A binder to this site had a mixed chemical problem to solve. Nonpolar side chains, which favor burial, lay close to charged ones, which are costly to remove from water, and to glycines that left the backbone exposed. The target was a helix-turn-helix protein from Halomonadaceae, possibly a single domain of it. Every structure and binding effect described here was computed, and none was measured.

Target sequence: MIDARTQYAPETAARLIDKAVAACTPSTRNELAERIGMTRQYLSGVYAGRKTMSYGMQVMLESITAP

Starting binder: MSKEEMREFLREMIAYNRRRAERLMREEGIDVEEIIREIERLERELEEAERLGPPEEPYIEIMLRMVDVVFEIFRKLLS

Modelled complex:
């Protein structure tokens, strides 16, 4: 079982978010938020390091960025 | 992420995506009835997990099922 308490460091989360935005069409944070079913405010909080990236969010972003 | 943070995340994720799915059905006629039923099941499971307390495994399972819901909604938007 994956430990849900294992989280990205803030700069690692921001890097994953940047990659996921780049994988979207259009490449915007708004489009990413739509794809992962999250508010823009939540996404911004994770990007800035104010919120911990959840395991579910990690899974979604890794899916979007996977080759 | 603490158990409380997982609960908050799940509540927000479920509420946001329930509203989104209901809007799509009502306003665009997209067939999301099964998705809405799954969201409603996950809401009930979250409420039960909150009442029972430990362990965090049910939150992870609910979270992963919501990931599937989110991607299914997005696939419907593309169709």

The binder began with its first and third helices against the target. Helix 1 lay along the target's G37, M38 and T39 loop and reached E34, while helix 3 covered the target's Y55, G56, M60 and S63 and reached R35. Each mutant was made from the best design so far, called the reference, and compared with it. All replacements were in the binder.

## Mutant 1: F71I

F71, on binder helix 3, rested against the target's M60 and S63. The replacement was predicted to be strongly deleterious. No reliable pose emerged, so the new contacts were unknown. Isoleucine is nonpolar too, but shorter and branched near the backbone, and it probably could not stand in for the broad, flat ring.

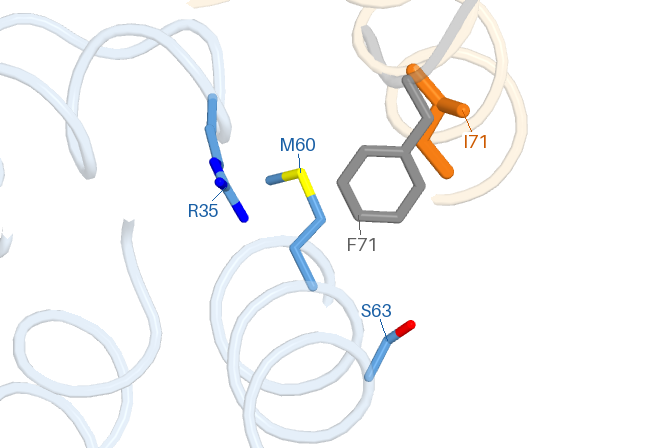
F71I near target R35, M60 and S63, with the old side chain gray, the new one orange and target residues blue. The close-ups each come from a single predicted structure, whose polar contacts are dashed; a bond that most other predictions lack is treated as absent in the text.

## Mutant 2: Y16F+E56D+L64I+F71L

In the reference, Y16 covered target G37, M38 and T39, and E56 grazed target R5. On the same helix as E56, L64 met target Y55 and F71 met target M60 and S63. The mutant scored far below the reference and could not be placed with confidence. Each replacement looked conservative, yet together they removed a hydroxyl, shortened an acid and reshaped nonpolar packing. None could be blamed individually.

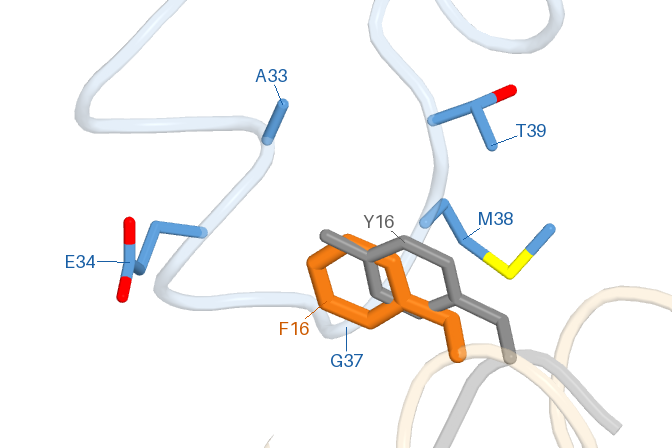
Y16F with target A33, E34, G37, M38 and T39.

## Mutant 3: N17Q+R20Y+E57L+V67L

On helix 1, N17 hydrogen-bonded to the backbone of target G37, while R20 bonded to the backbone of target E34 and formed a salt bridge with its side chain. On helix 3, E57 had no lasting contact, and V67 sat against target G56 and M60. The modelled interface deteriorated sharply, leaving the binding geometry uncertain. A longer amide, a lost positive charge or extra bulk at position 67 could each have contributed.

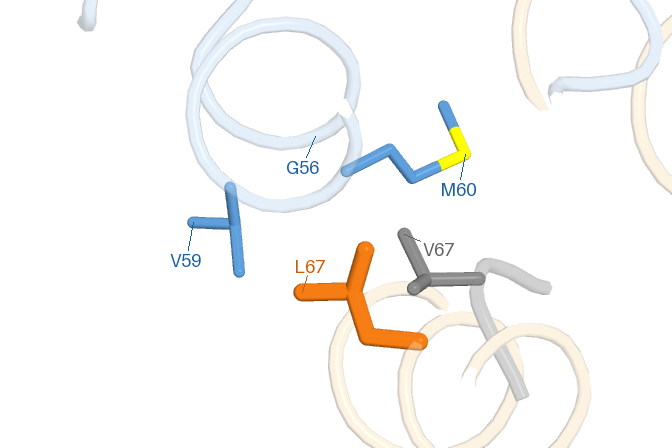
V67L beside target G56, V59 and M60.

## Mutant 4: F9V+M63I+L64V+F71L

These were all packing residues. F9 touched target M38, Y42 and S54; M63 touched target S54, Y55 and G56; L64 touched target Y55; and F71 touched target M60 and S63. The combination was predicted to be highly deleterious, and it gave no dependable complex. Shorter side chains may have left gaps, and beta-branched residues suit helices less well, but these effects could not be separated.

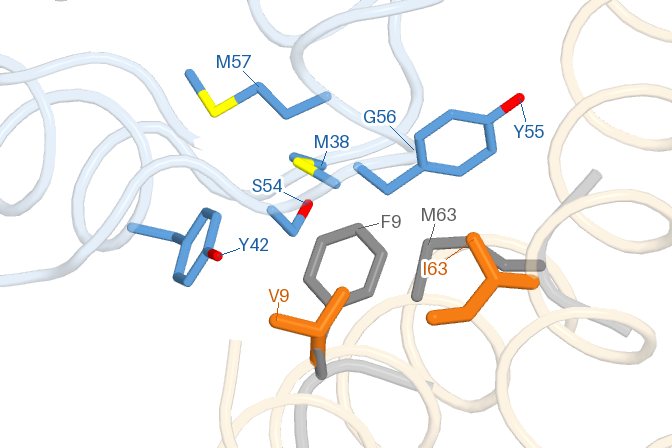
F9V and M63I among target M38, Y42, S54, Y55, G56 and M57.

## Mutant 5: V67Y

V67 lay on helix 3, against the target's G56 and M60. Tyrosine here scored far below valine, with no trustworthy pose. Glycine lets a neighboring helix approach closely, so there was probably too little room for a ring. That reading also fitted the leucine in mutant 3, although that replacement was never isolated.

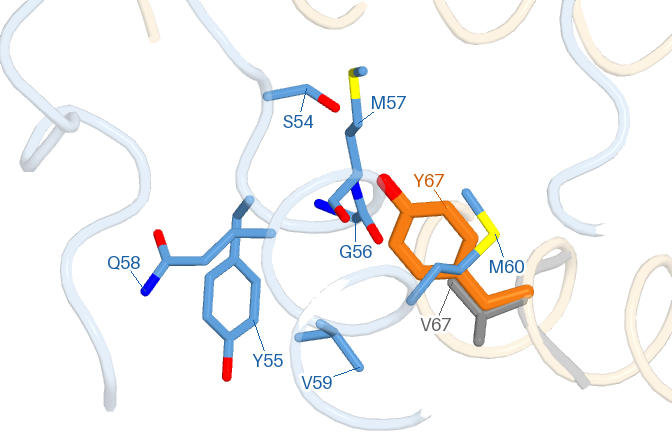
V67Y laid onto the earlier design's pose, with target S54 through M60.

## Mutant 6: M1F

The binder's M1, in the loop before helix 1, contacted target Q7, T52 and S54. With phenylalanine, the modelled interface deteriorated greatly and the binder's position became unclear. A rigid ring may have fitted less readily than a flexible chain, but the contacts did not explain so large an effect from a terminal residue.

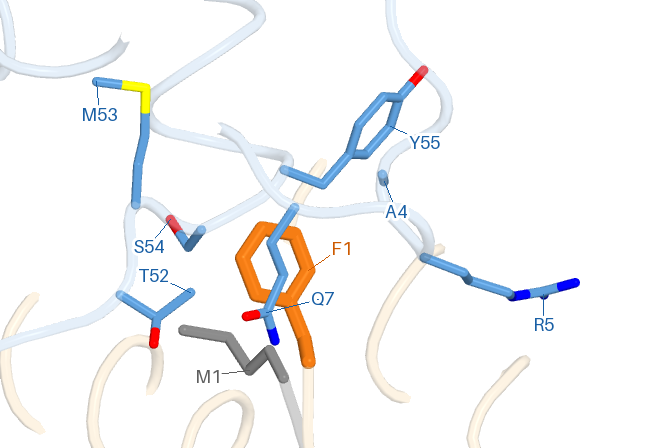
M1F with target A4, R5, Q7 and T52 through Y55.

## Mutant 7: M13Q

M13 projected from binder helix 1 toward the target's M38 and M60. This replacement was predicted to be severely deleterious, and no convincing arrangement of the chains was found. Glutamine resembles methionine in length but offers much less nonpolar surface, and its amide may have lacked hydrogen-bond partners between the target's methionines.

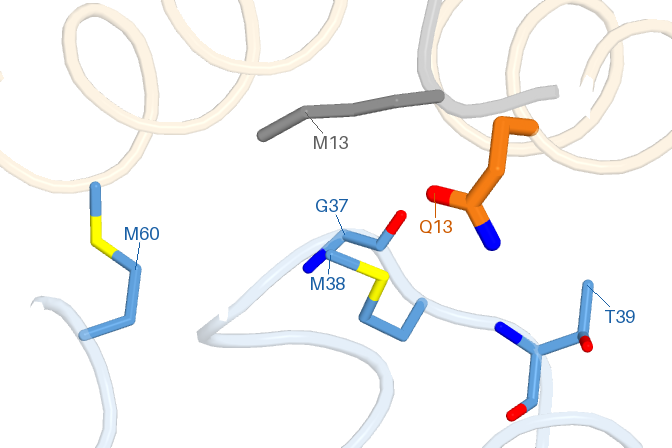
M13Q near target G37, M38, T39 and M60.

## Mutant 8: E12D+Y16I+R20K+F71L

Binder E12 brushed target Y42, Y16 lay over the target's G37 loop, R20 held target E34, and F71 leaned on target M60 and S63. The mutant scored far below the reference, and its contacts could not be established. The charges were preserved, but the aromatic rings and arginine's hydrogen-bonding geometry were not. Any of these losses might have mattered.

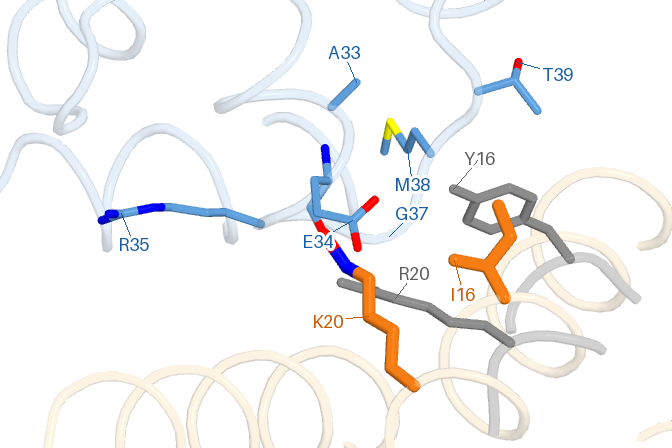
Y16I and R20K with target A33, E34, R35, G37, M38 and T39.

## Mutant 9: R20E

R20 engaged both the backbone and the carboxylate of target E34. Reversing its charge was predicted to be deleterious. E20 made no persistent contact, and new packing elsewhere, of binder F9 on target G56 and M57 and binder E12 on target Y42, did not compensate. Glutamate cannot donate the hydrogen bond that arginine supplied, and it was probably repelled by the target's acid.

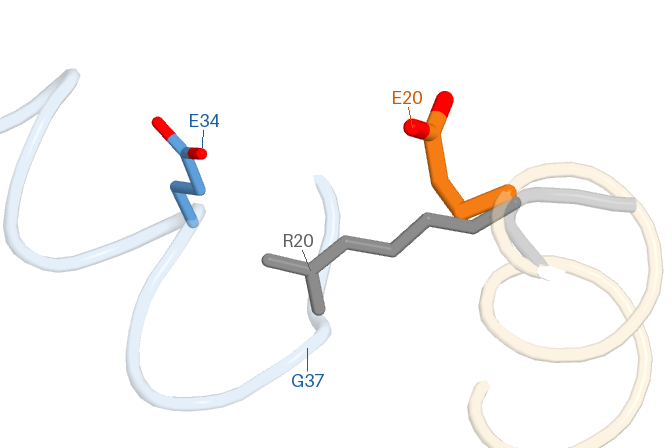
R20E beside target E34 and G37.

## Mutant 10: F71Q

The ring of F71 packed against target M60 and S63. With glutamine in its place, the modelled interface deteriorated. Q71 only skimmed target S63, and the salt bridge from binder R20 to target E34 also disappeared. Since nonpolar isoleucine had fared poorly too, the position seemed to need the size and shape of phenylalanine as well as its hydrophobicity.

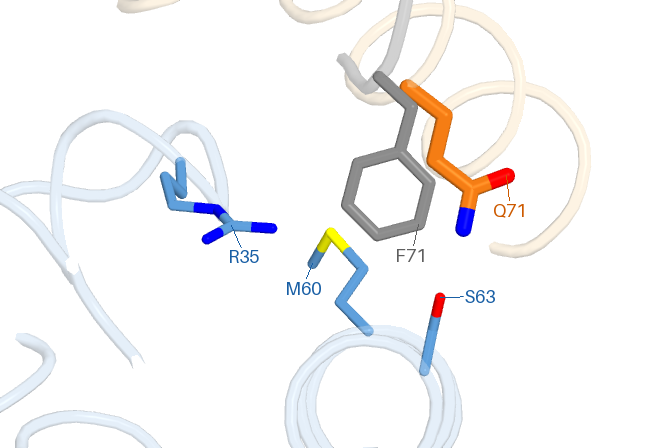
F71Q near target R35, M60 and S63.

## Mutant 11: V70A

V70, on helix 3, nestled against target I36, G37 and M60. Alanine scored far below it and yielded no credible pose. Alanine is a good helix former, so the likelier cause was a cavity left by the missing methyl groups on this nonpolar patch.

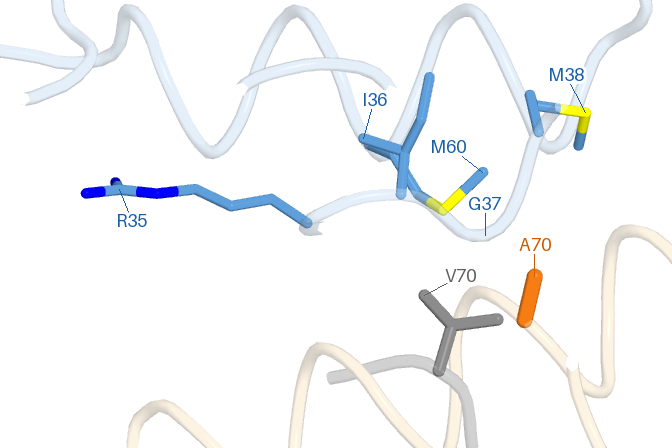
V70A among target R35, I36, G37, M38 and M60.

## Mutant 12: E12D+Y16S+N17T+F71Y

E12 lightly touched target Y42, Y16 covered target G37, M38 and T39, N17 bonded to the target's G37 backbone, and F71 lay on target M60 and S63. The set was predicted to be strongly deleterious, and the docking arrangement was unresolved. Serine and threonine may have been too short to reach the loop, but the shortened acid and the added hydroxyl at position 71 remained possible causes.

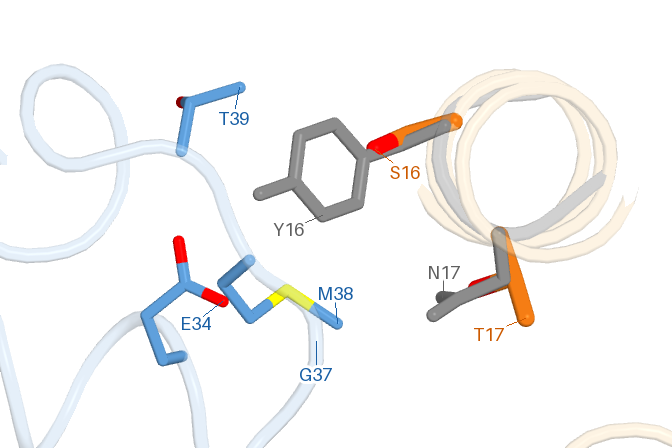
Y16S and N17T laid onto the earlier design's pose, with target E34, G37, M38 and T39.

## Mutant 13: F74Y

F74, late in helix 3, lay against the target's R35. The modelled interface improved with tyrosine, and this mutant became the reference. Y74 kept the contact with target R35, added packing on target E31 and E34, and hydrogen-bonded to E31. Binder L64 also gained target V59, and binder F71 gained target I64. The likely advantage was that the ring stayed while its new hydroxyl found an acceptor.

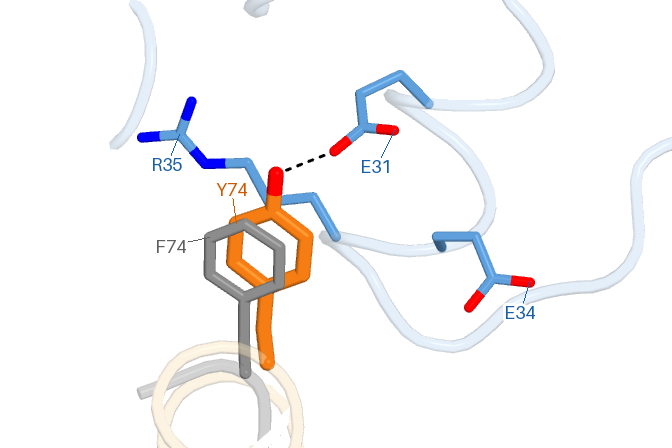
F74Y with target E31, E34 and R35.

## Mutant 14: M13Y

In the reference, now carrying Y74, binder M13 touched target M60. Tyrosine scored above methionine and was carried forward. Y13 packed against target G37 and M38 and hydrogen-bonded to the backbone of target I36, although binder F9 lost target S54 and binder V70 lost target M60. Unlike glutamine, tyrosine offered a large nonpolar face along with a polar tip, which probably let it cover the loop and satisfy the backbone at once.

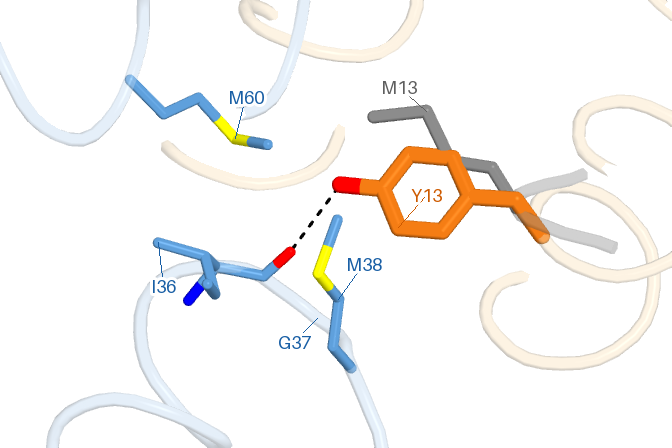
M13Y near target I36, G37, M38 and M60.

## Mutant 15: M1A+E57M+F71E+Y74F

Binder M1 touched target S54, and E57 had no stable partner. F71 packed against target M60, S63 and I64, while Y74 lay on target E31, E34 and R35 and bonded to E31. The mutant scored far below the reference.

A1 only grazed target Q7, and neither M57 nor E71 held a contact. F74 retained target E34 and R35 but lost E31. Binder F9 regained target S54, while binder V70 lost target G37. A charge in place of the ring at 71 and the missing hydroxyl at 74 were plausible causes, consistent with the earlier single replacements, though their shares were unknown.

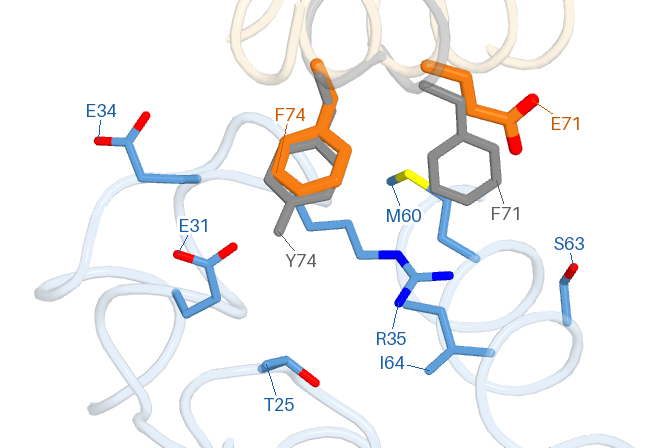
Y74F and F71E with target T25, E31, E34, R35, M60, S63 and I64.

## Mutant 16: F9N+E28A+E34R+L77R

F9 packed against target M38 and Y42, and L77 brushed target E34. The binder's own E28, on helix 1, and E34, on helix 2, had no regular target contacts. The combination was predicted to be beneficial, and all its replacements passed into the new reference.

R77 formed salt bridges with target E31 and E34 and packed against the latter, whereas binder N9, A28 and R34 stayed clear of the target. Binder M1, I60 and V67 lost their contacts with target S54, Y55 and G56, respectively. Pairing arginine with the acidic patch was an attractive explanation, but the binder also became more positive overall, and no replacement was isolated. The ring at position 9 was evidently dispensable in this setting.

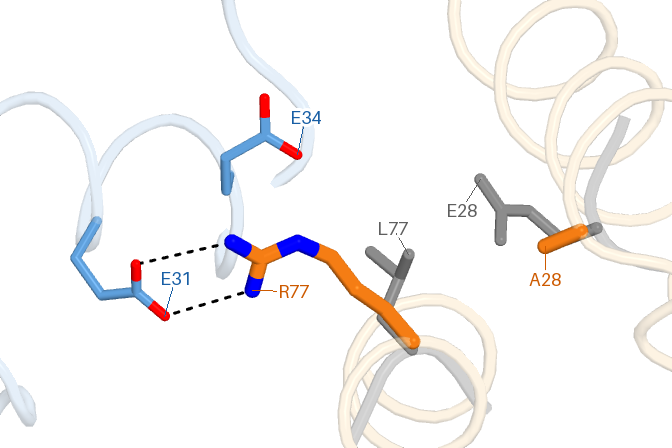
L77R and E28A, with target E31 and E34.

## Mutant 17: R77K

R77, near the end of helix 3, paired with target E31 and E34. Lysine was predicted to be roughly neutral, and the reference kept arginine. K77 retained only the salt bridge to target E34, suggesting that a positive charge near that residue mattered more than arginine's additional contacts.

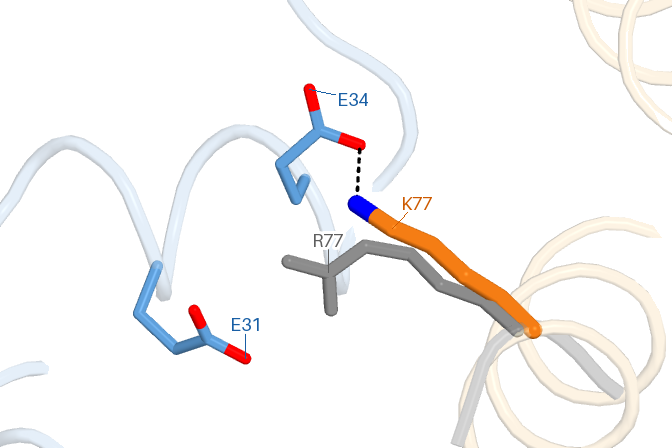
R77K beside target E31 and E34.

## The best design and the site's preferences

Mutant 16 was the best design overall, carrying F9N+M13Y+E28A+E34R+F74Y+L77R relative to the start. It scored far above the starting binder and had a confidently modelled interface.

Final binder: MSKEEMRENLREYIAYNRRRAERLMREAGIDVERIIREIERLERELEEAERLGPPEEPYIEIMLRMVDVVFEIYRKRLS

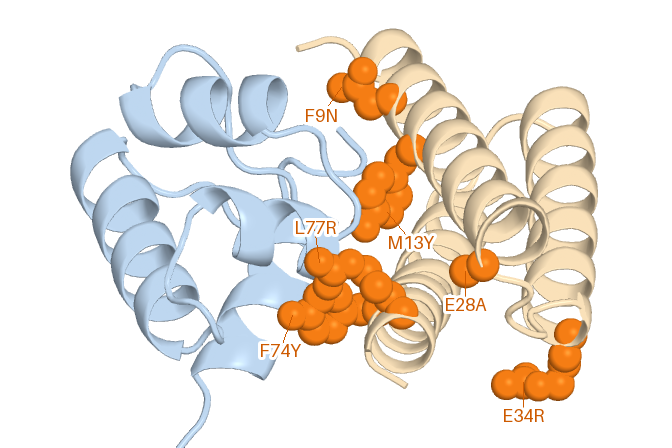
The whole final complex, with the target pale blue, the binder pale orange and side chains that differ from the start as orange spheres.

The predictions favored a closely fitted nonpolar center on helix 3: valine at binder position 67 against target V59 and M60, valine at 70 against target I36, and phenylalanine at 71 against target M60, S63 and I64. Binder M63 and L64 extended this surface, but were never changed alone.

Along the target's I36 to T39 stretch, the predictions favored tyrosine at binder position 13, combining packing with a backbone hydrogen bond. Binder Y16 and N17 also engaged this stretch, though their individual importance remained uncertain. The target's acidic E31 and E34 were best served by donors and positive charges: arginine at 20, tyrosine at 74 and, on less direct evidence, arginine or lysine at 77.

The replacements to avoid, according to the predictions, were a bulky ring at 67, a smaller side chain at 70, loss of the ring at 71, glutamine at 13, an acid at 20 and, for less clear reasons, phenylalanine at 1.